Student: The target is the E3 SUMO-protein ligase NSE2: MIVTQSQTNFICPITQLEMKKPVKNKVCGHTYEEEAIVRMIESKHRRRKKACCPKIGCSHTDVKMSDLVQDEALRRAIESHNKKRNRHSE

The starting nanobody, numbered sequentially, is: QVQLQESGGGLVQAGGSLRLSCAASGNIDSNSATGWYRQAPGKEREFVAGISSRGRTNYADSVKGRFTISRDNAKNTVYLQMNSLKPEDTAVYYCAVQEFGGSVREEAVDYWGQGTQVTVSS

Folding the sequences together gives this model.
């Protein structure tokens, strides 16, 4: 299966920047920058609130640390894309 | 802690314009989205417009082409320019902030303003 190289696919819905350490939510299937989603969960829990999935259109309202897994395939796809882009910009 | 202060509401004739402002105070996470919701009497509160931390905008279909959301970072203020107003736009308009998101979803809003009344007479 070919991974789509859309910039939206590589962009964290929290930071709006290309991810470096993507993690996947096992419940809704969406991905985030690890530091950003961890900080969000911690901040919301400090305020005794649930952390809603930040992806536009997602109905999942209780993102938990235990539901996050490393998305190694996406990380490699992003790194590969960056290597091709860097070569062309030279 | 974030506090939101809306202003700019009022009474206007159909076809007219108003500009709403939402001034934020306190520490807002740099990854916050700000938006506007409205609630007419007897109706559920509905999304109107939103602007992400990076400036991406989105609008309810009922206001596209007539309303424009914008941000002035120097003043920590988000604006809603409302043109070609219709009686159907009559509602209380609420400013909303969602930290850690690219858009403002009602169930995920962290901070609400007090609301400002907009009345459009025919």
């Amino acid at each position: 299966m070919i991974v789509t190289q859309s910039q939206t696919n590589f962009i964290c819905p929290i930071t709006q920047l290309e991810m470096k350490k993507p993690v996947k939510n096992k419940v809704c299937g969406h991905t985030y920058e690890e530091e950003a989603i961890v900080r969000m969960i911690e901040s919301k829990h400090r305020r005794r609130k649930k952390a809603c999935c930040p992806k536009i259109g997602c109905s999942h309202t209780d993102v938990k640390m235990s539901d996050l897994v490393q998305d190694e395939a996406l990380r490699r796809a992003i790194e590969s894309h960056n290597k091709k882009r860097n070569r062309h910009s030279e | 802690q974030v506090q939101l202060q809306e202003s700019g509401g009022g009474l206007v004739q159909a076809g007219g314009s108003l500009r709403l402002s939402c001034a934020a105070s306190g520490n807002i996470d740099s990854n916050s989205a700000t938006g506007w919701y409205r609630q007419a009497p007897g109706k559920e509160r509905e999304f109107v417009a939103g602007i992400s931390s990076r400036g991406r905008t989105n609008y309810a279909d009922s206001v596209k082409g007539r309303f424009t959301i914008s941000r002035d970072n120097a003043k920590n203020t988000v604006y809603l320019q409302m043109n070609s107003l219709k009686p159907e736009d009559t509602a209380v308009y609420y400013c909303a902030v969602q930290e850690f998101g690219g858009s403002v979803r009602e169930e995920a809003v962290d901070y609400w303003g007090q609301g400002t009344q907009v009345t459009v007479s025919s």

Tutor: All the structures and binding effects we discuss are computed, not measured.

Student: What happens with D29L and G101A? In the nanobody, D29 of CDR1 grazes the target's R39, and G101 of CDR3 grazes its P13 and P54.

Tutor: Predicted binding is greatly reduced, and the model finds no reliable placement. Removing an acid near R39 or restricting a flexible glycine could be responsible.

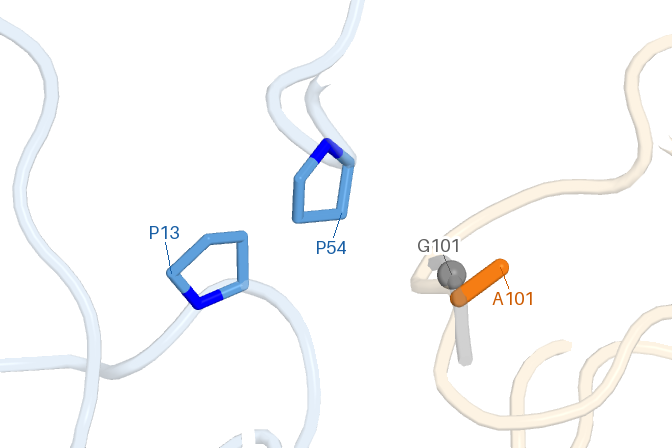
G101A beside P13 and P54, with the old side chain gray, the new one orange and target residues blue. These views use one predicted model apiece and draw its polar contacts as dashes; the text counts only contacts that most of the models share.

Student: Next come R56K and A108V. R56 in CDR2 brushes the target's Q16, and A108 in CDR3 rests against its C52.

Tutor: Predicted binding is essentially unchanged. Neither new residue keeps a consistent contact, while the binder's N31 picks up the target's T15. The two old contacts seem to matter little.

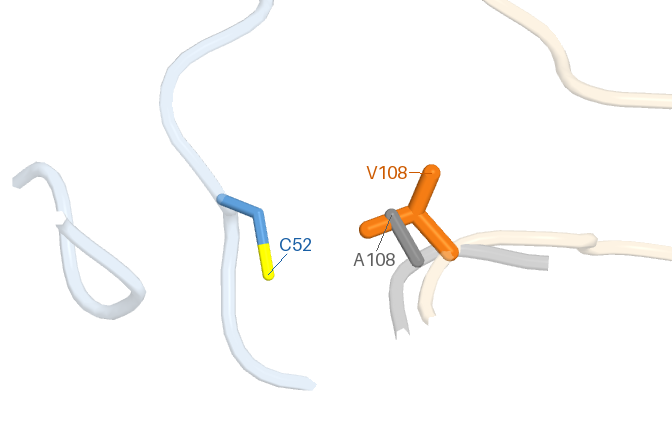
A108V with the target's C52.

Student: What about F100L, G101L and E107Q, all in CDR3? F100 sits against the target's I14, R39, M40 and S43, G101 is near P13 and P54, and E107 skims C52.

Tutor: This variant is far inferior by the score, with no dependable pose. Leucine may fill the site less well than a flat phenyl ring, though the other mutations could contribute.

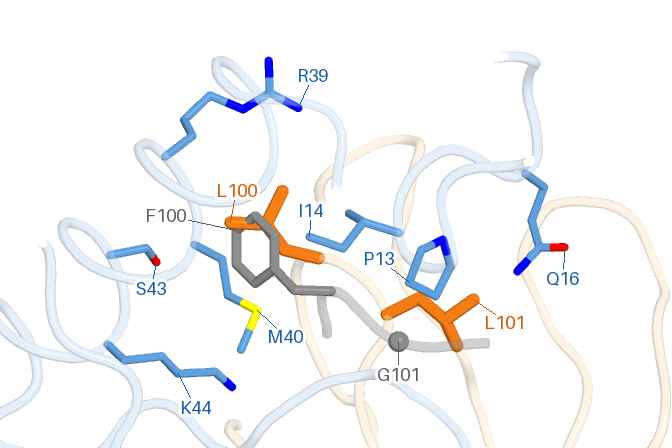
F100L and G101L among the target's P13, I14, R39, M40 and S43.

Student: And N31Y with G102K? N31 in CDR1 lies against the target's I14, and G102 in CDR3 just reaches P54.

Tutor: The modelled interaction holds about level, although the pose shifts. Y31 meets I14, T15, A36 and R39 and hydrogen-bonds to E35, while K102 lies on Q16. The binder's S30 gains a hydrogen bond to R39, and Y111 packs against R47. However, A108 leaves C52 and V109 loses its backbone hydrogen bond to K49, so gains and losses may cancel.

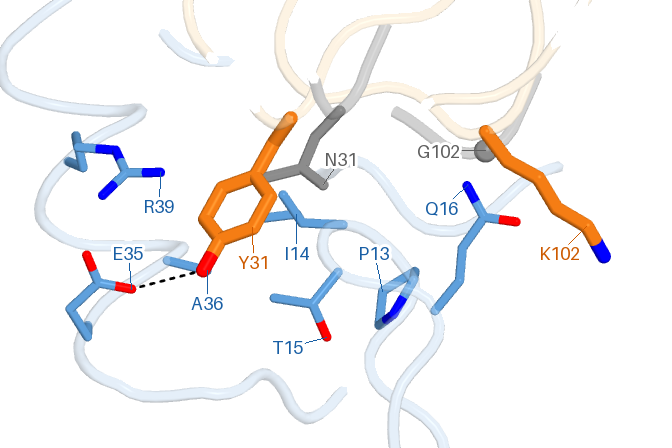
N31Y and G102K with the target's I14, T15, Q16, E35, A36 and R39.

Student: How about R56L and F100M? R56 lightly touches the target's Q16, and F100 contacts I14, R39, M40 and S43.

Tutor: By the model, this one is less likely to bind, and its placement is uncertain. Methionine is hydrophobic but lacks the ring's rigid face. That may be the cost, although R56L is not tested separately.

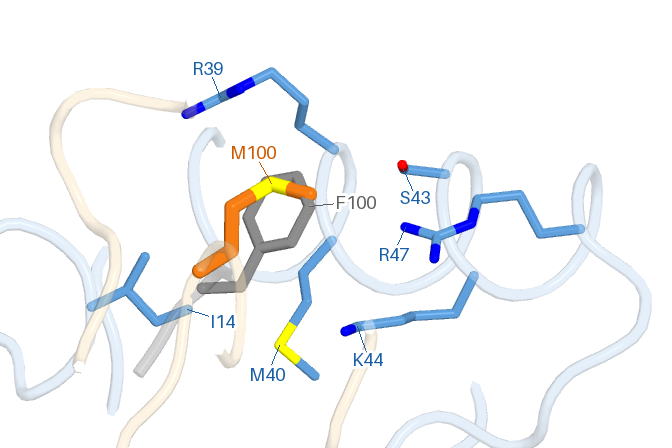
F100M with the target's I14, R39, M40 and S43.

Student: Now F100Y, G101S and D110W. Besides the ring beside M40 and the glycine near P54, this changes D110 in CDR3, which forms salt bridges with the target's K44, R47 and K49.

Tutor: The modelled interaction gets much weaker, and no convincing pose emerges. Tryptophan cannot replace those charge pairings, and tyrosine's hydroxyl may fit poorly. The effects cannot be separated here.

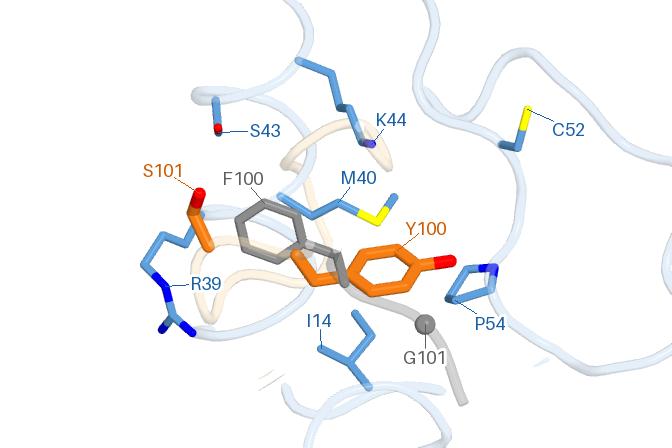
F100Y and G101S, laid onto the template's pose, with the target's I14, R39, M40 and P54.

Student: What do R54Q, F100V and Y111L do? R54 in CDR2 hydrogen-bonds to the target's T15 backbone and lies along Q16 and L17. F100 sits by I14 and M40, and Y111 in CDR3 hydrogen-bonds to R47.

Tutor: Predicted binding drops sharply, leaving no trustworthy contacts. Valine probably cannot span the phenylalanine's site, but two other contacting side chains change too.

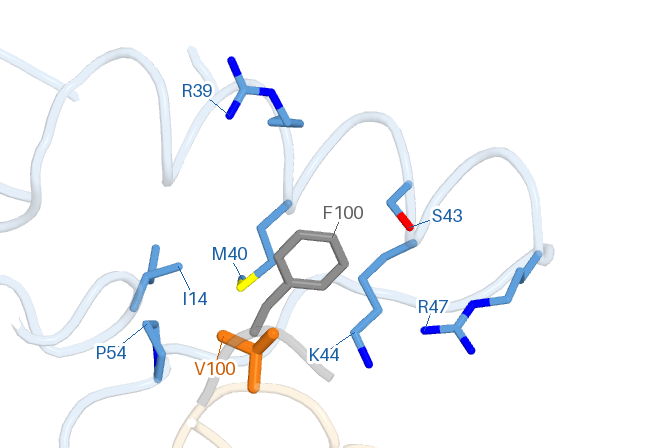
F100V with the target's I14, R39, M40 and S43.

Student: And D29R alone, at the aspartate that grazes the target's R39?

Tutor: It is inferior by the score, and the model cannot settle on a pose. A positive charge replaces a negative one near an arginine, so repulsion is a reasonable inference. Even a faint contact can mark a charge preference.

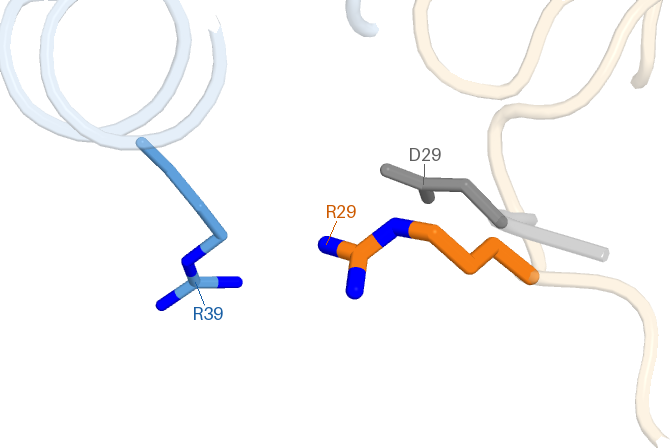
D29R with the target's R39.

Student: Take R54H, R105L and Y111F. R54 touches the target's T15, Q16 and L17, R105 in CDR3 hydrogen-bonds to the C58 backbone, and Y111 hydrogen-bonds to R47.

Tutor: There is no real change in predicted binding. H54 keeps the T15 backbone bond and the Q16 contact, L105 rests on S59, and F111 only skims R47. The hydrogen bonds from positions 105 and 111 appear dispensable in this combination.

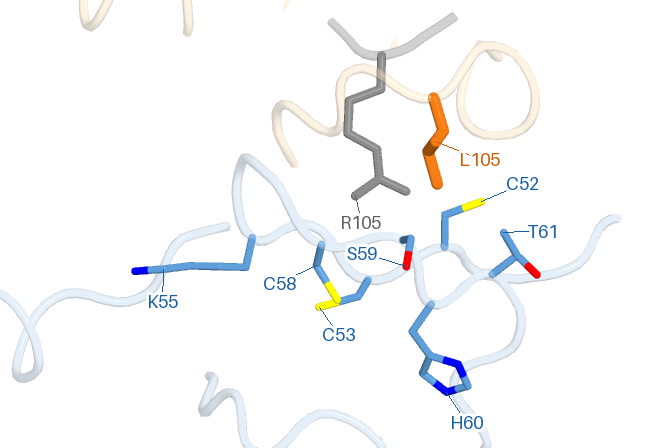
R105L with the target's C52, C53, C58 and S59.

Student: What about S30P in CDR1, with Q98E and G102T in CDR3? S30 and Q98 have no lasting target contact, and G102 grazes P54.

Tutor: Predicted binding is improved, and this variant becomes the template. T102 packs against the target's Q16, while P30 and E98 still make no regular contact. Proline might stiffen its loop, and glutamate might suit the nearby basic surface. Since K102 also reached Q16 without a net gain, that contact alone may not explain the result.

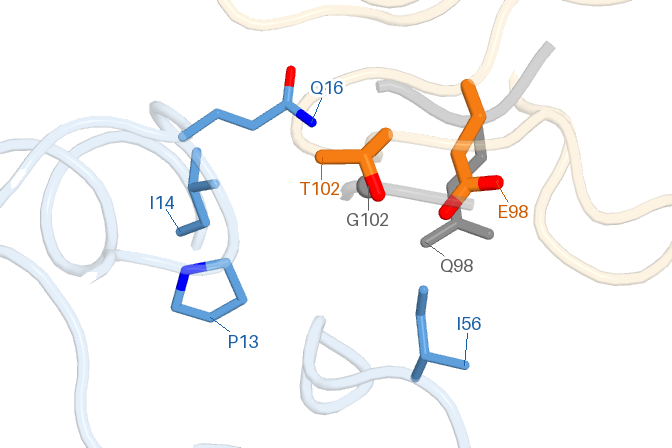
G102T and Q98E with the target's P13, I14, Q16 and I56.

Student: From there, how do T102F and Y111S fare? T102 lies on the target's Q16, and Y111 both stacks against R47 and hydrogen-bonds to it.

Tutor: The variant is about equal by the score, so the template stays. F102 turns to I56, and S111 loses steady contact. The binder's S103 gains P54 and V104 gains I56. F100 trades I14 for K44, and D110 stops packing against R47. New nonpolar contacts may offset the losses.

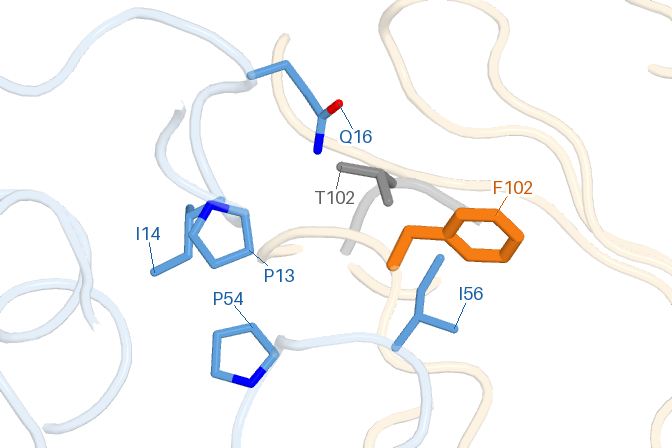
T102F with the target's Q16, P54 and I56.

Student: Next are R54F, E99Q and F100D. R54 now rests on the target's Q16, E99 in CDR3 forms a salt bridge with R47, and F100 contacts I14, R39, M40 and S43.

Tutor: The model finds this far less likely to bind and gives no credible pose. Putting aspartate against I14 and M40 is probably costly despite the basic neighbours, and neutralizing E99 may add to that.

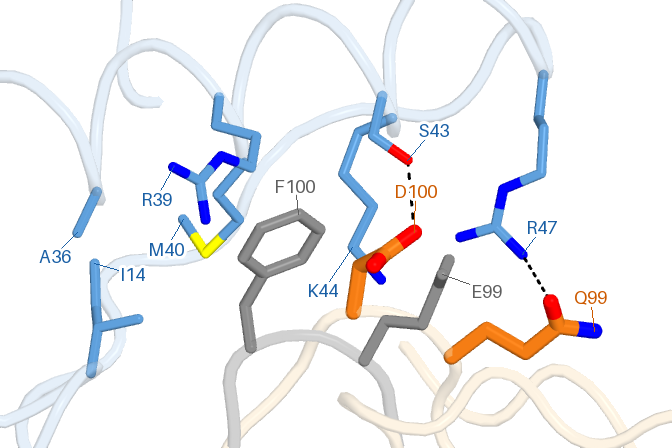
F100D and E99Q with the target's I14, M40, S43 and R47.

Student: And R54G, E98G and E99D? R54 touches the target's Q16, E98 has no regular partner, and E99 pairs with R47.

Tutor: A large loss of predicted binding follows, with the placement unresolved. Aspartate keeps the charge but has less reach, and two new glycines could loosen the loops. Any of these may matter.

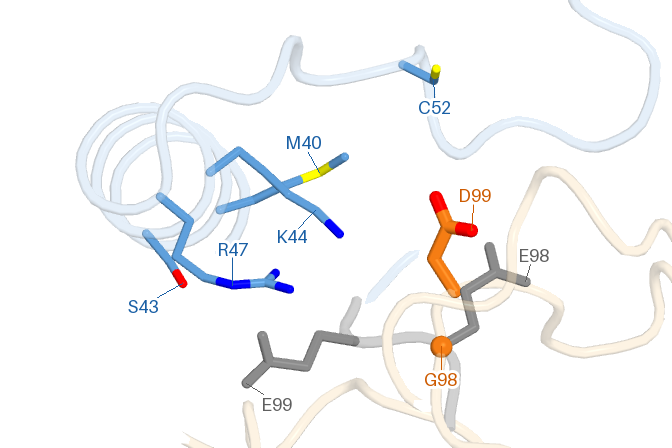
E99D and E98G, laid onto the template's pose, with the target's S43, K44 and R47.

Student: What of D29K, S52F and E99Q? In this template, D29 forms a salt bridge with the target's R39, S52 in CDR2 brushes Q16, and E99 pairs with R47.

Tutor: The modelled interaction is much weaker, with no reliable pose. Two acids facing arginines disappear, and K29 repeats the charge reversal of D29R. That suggests an electrostatic penalty, though the bulky F52 could also interfere.

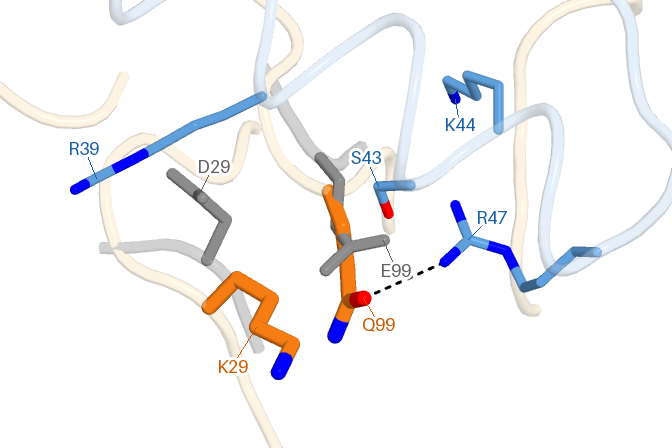
E99Q and D29K with the target's R39 and R47.

Student: Consider N31D and Y111W. N31 lies against the target's I14 and T15, while Y111 stacks on R47 and hydrogen-bonds to it.

Tutor: The modelled interaction gets stronger, and both mutations enter the template. D31 keeps I14 and T15 and adds a salt bridge with R39. W111 packs against R47 without the hydrogen bond. The binder's D29 also packs against R39, R54 regains the T15 backbone bond, and E99 hydrogen-bonds to S43. A second acid and a broader ring both plausibly suit arginine partners, but neither is tested alone.

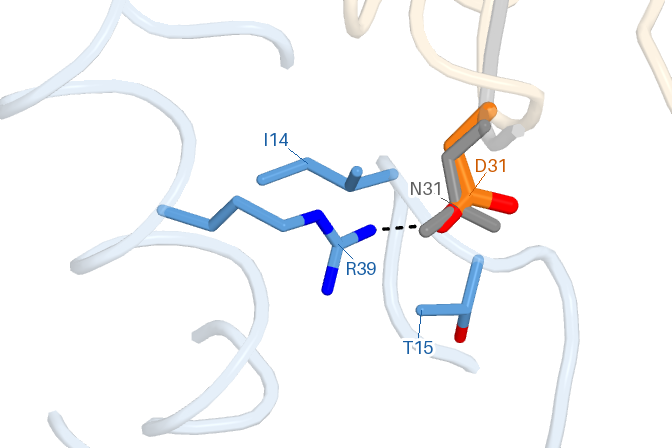
N31D with the target's I14, T15 and R39.

Student: How about F100W and A108Y? F100 still meets the target's I14, R39, M40 and S43, and A108 skims K44 and C52.

Tutor: By the score it is far inferior, and no pose is convincing. Both side chains grow considerably, so crowding at either position is plausible.

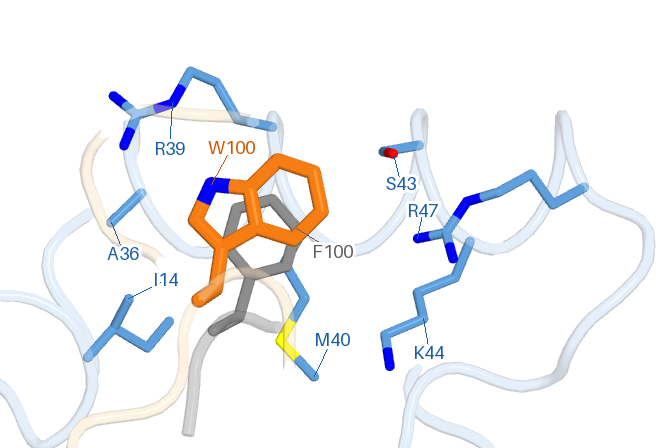
F100W with the target's I14, R39, M40 and S43.

Student: And D110W by itself? The aspartate bridges the target's K44, R47 and K49, and also packs against R47.

Tutor: Predicted binding is greatly reduced, and the model cannot place the binder with confidence. This time the loss belongs to one mutation. A compact acid seems well matched to that basic cluster, whereas tryptophan adds bulk and removes the charge.

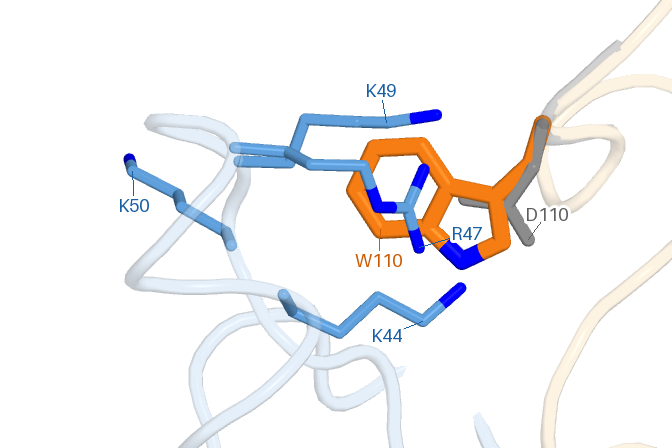
D110W, laid onto the template's pose, with the target's K44, R47 and K49.

Student: What does G101V do? In this template, the glycine has no consistent target contact.

Tutor: By the model, the variant is more likely to bind, and it becomes the template. V101 packs against the target's P54, although the binder's E99 loses a backbone hydrogen bond to K44. Valine probably supplies a nonpolar surface for the proline ring. Alanine, leucine and serine here came with other mutations and an earlier template, so those losses never showed that glycine was required.

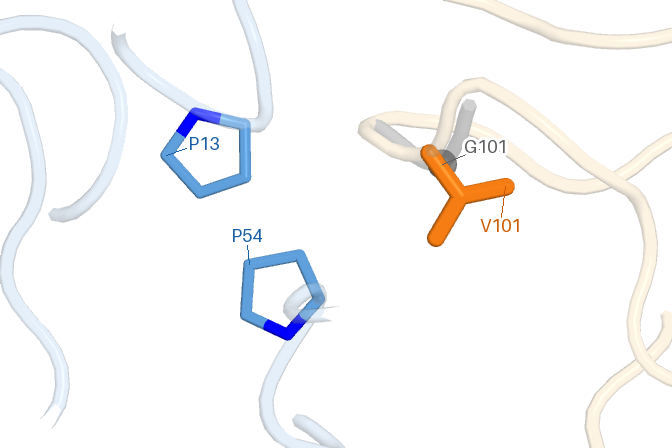
G101V with the target's P13 and P54.

Student: Which design comes out best overall?

Tutor: That one, carrying S30P, N31D, Q98E, G101V, G102T and Y111W. Its predicted binding is greatly improved over the start, and its interface is confidently modelled: QVQLQESGGGLVQAGGSLRLSCAASGNIDPDSATGWYRQAPGKEREFVAGISSRGRTNYADSVKGRFTISRDNAKNTVYLQMNSLKPEDTAVYYCAVEEFVTSVREEAVDWWGQGTQVTVSS

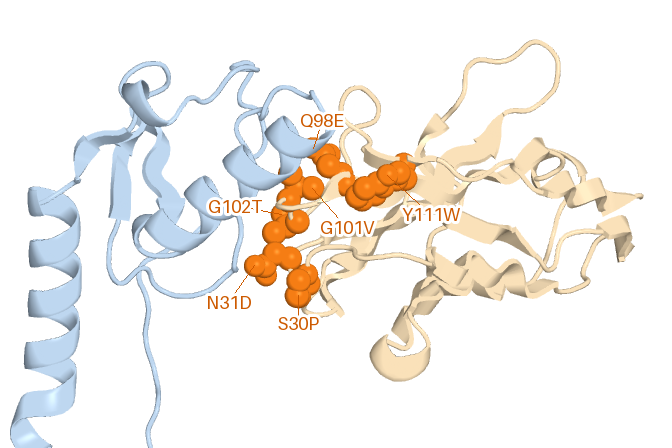
The final complex, with the target pale blue, the binder pale orange and side chains that differ from the start as orange spheres.

Student: So what does this target want from a binder?

Tutor: The predictions favor acids facing its basic residues, around a hydrophobic centre. The binder's D110 pairs with K44, R47 and K49, while D29 and D31 pair with R39. At the centre, F100 contacts I14, R39, M40, S43 and K44, and V101 covers P54. Every variant replacing F100 or E99, which ends up hydrogen-bonded to S43, fares worse, though always with other mutations present.

The edges look more tolerant. The binder's R54 and T102 lie on Q16, R105 bonds to the C52 and C53 backbone, and W111 packs against R47, yet each position accepts other side chains in some combination. The backbone of V109 adds a hydrogen bond to K49.

The predictions therefore favor keeping phenylalanine at 100, glutamate at 99, aspartate at 29, 31 and 110, and a compact hydrophobic side chain such as valine at 101. They argue most directly against a positive charge at 29 and a bulky neutral residue at 110.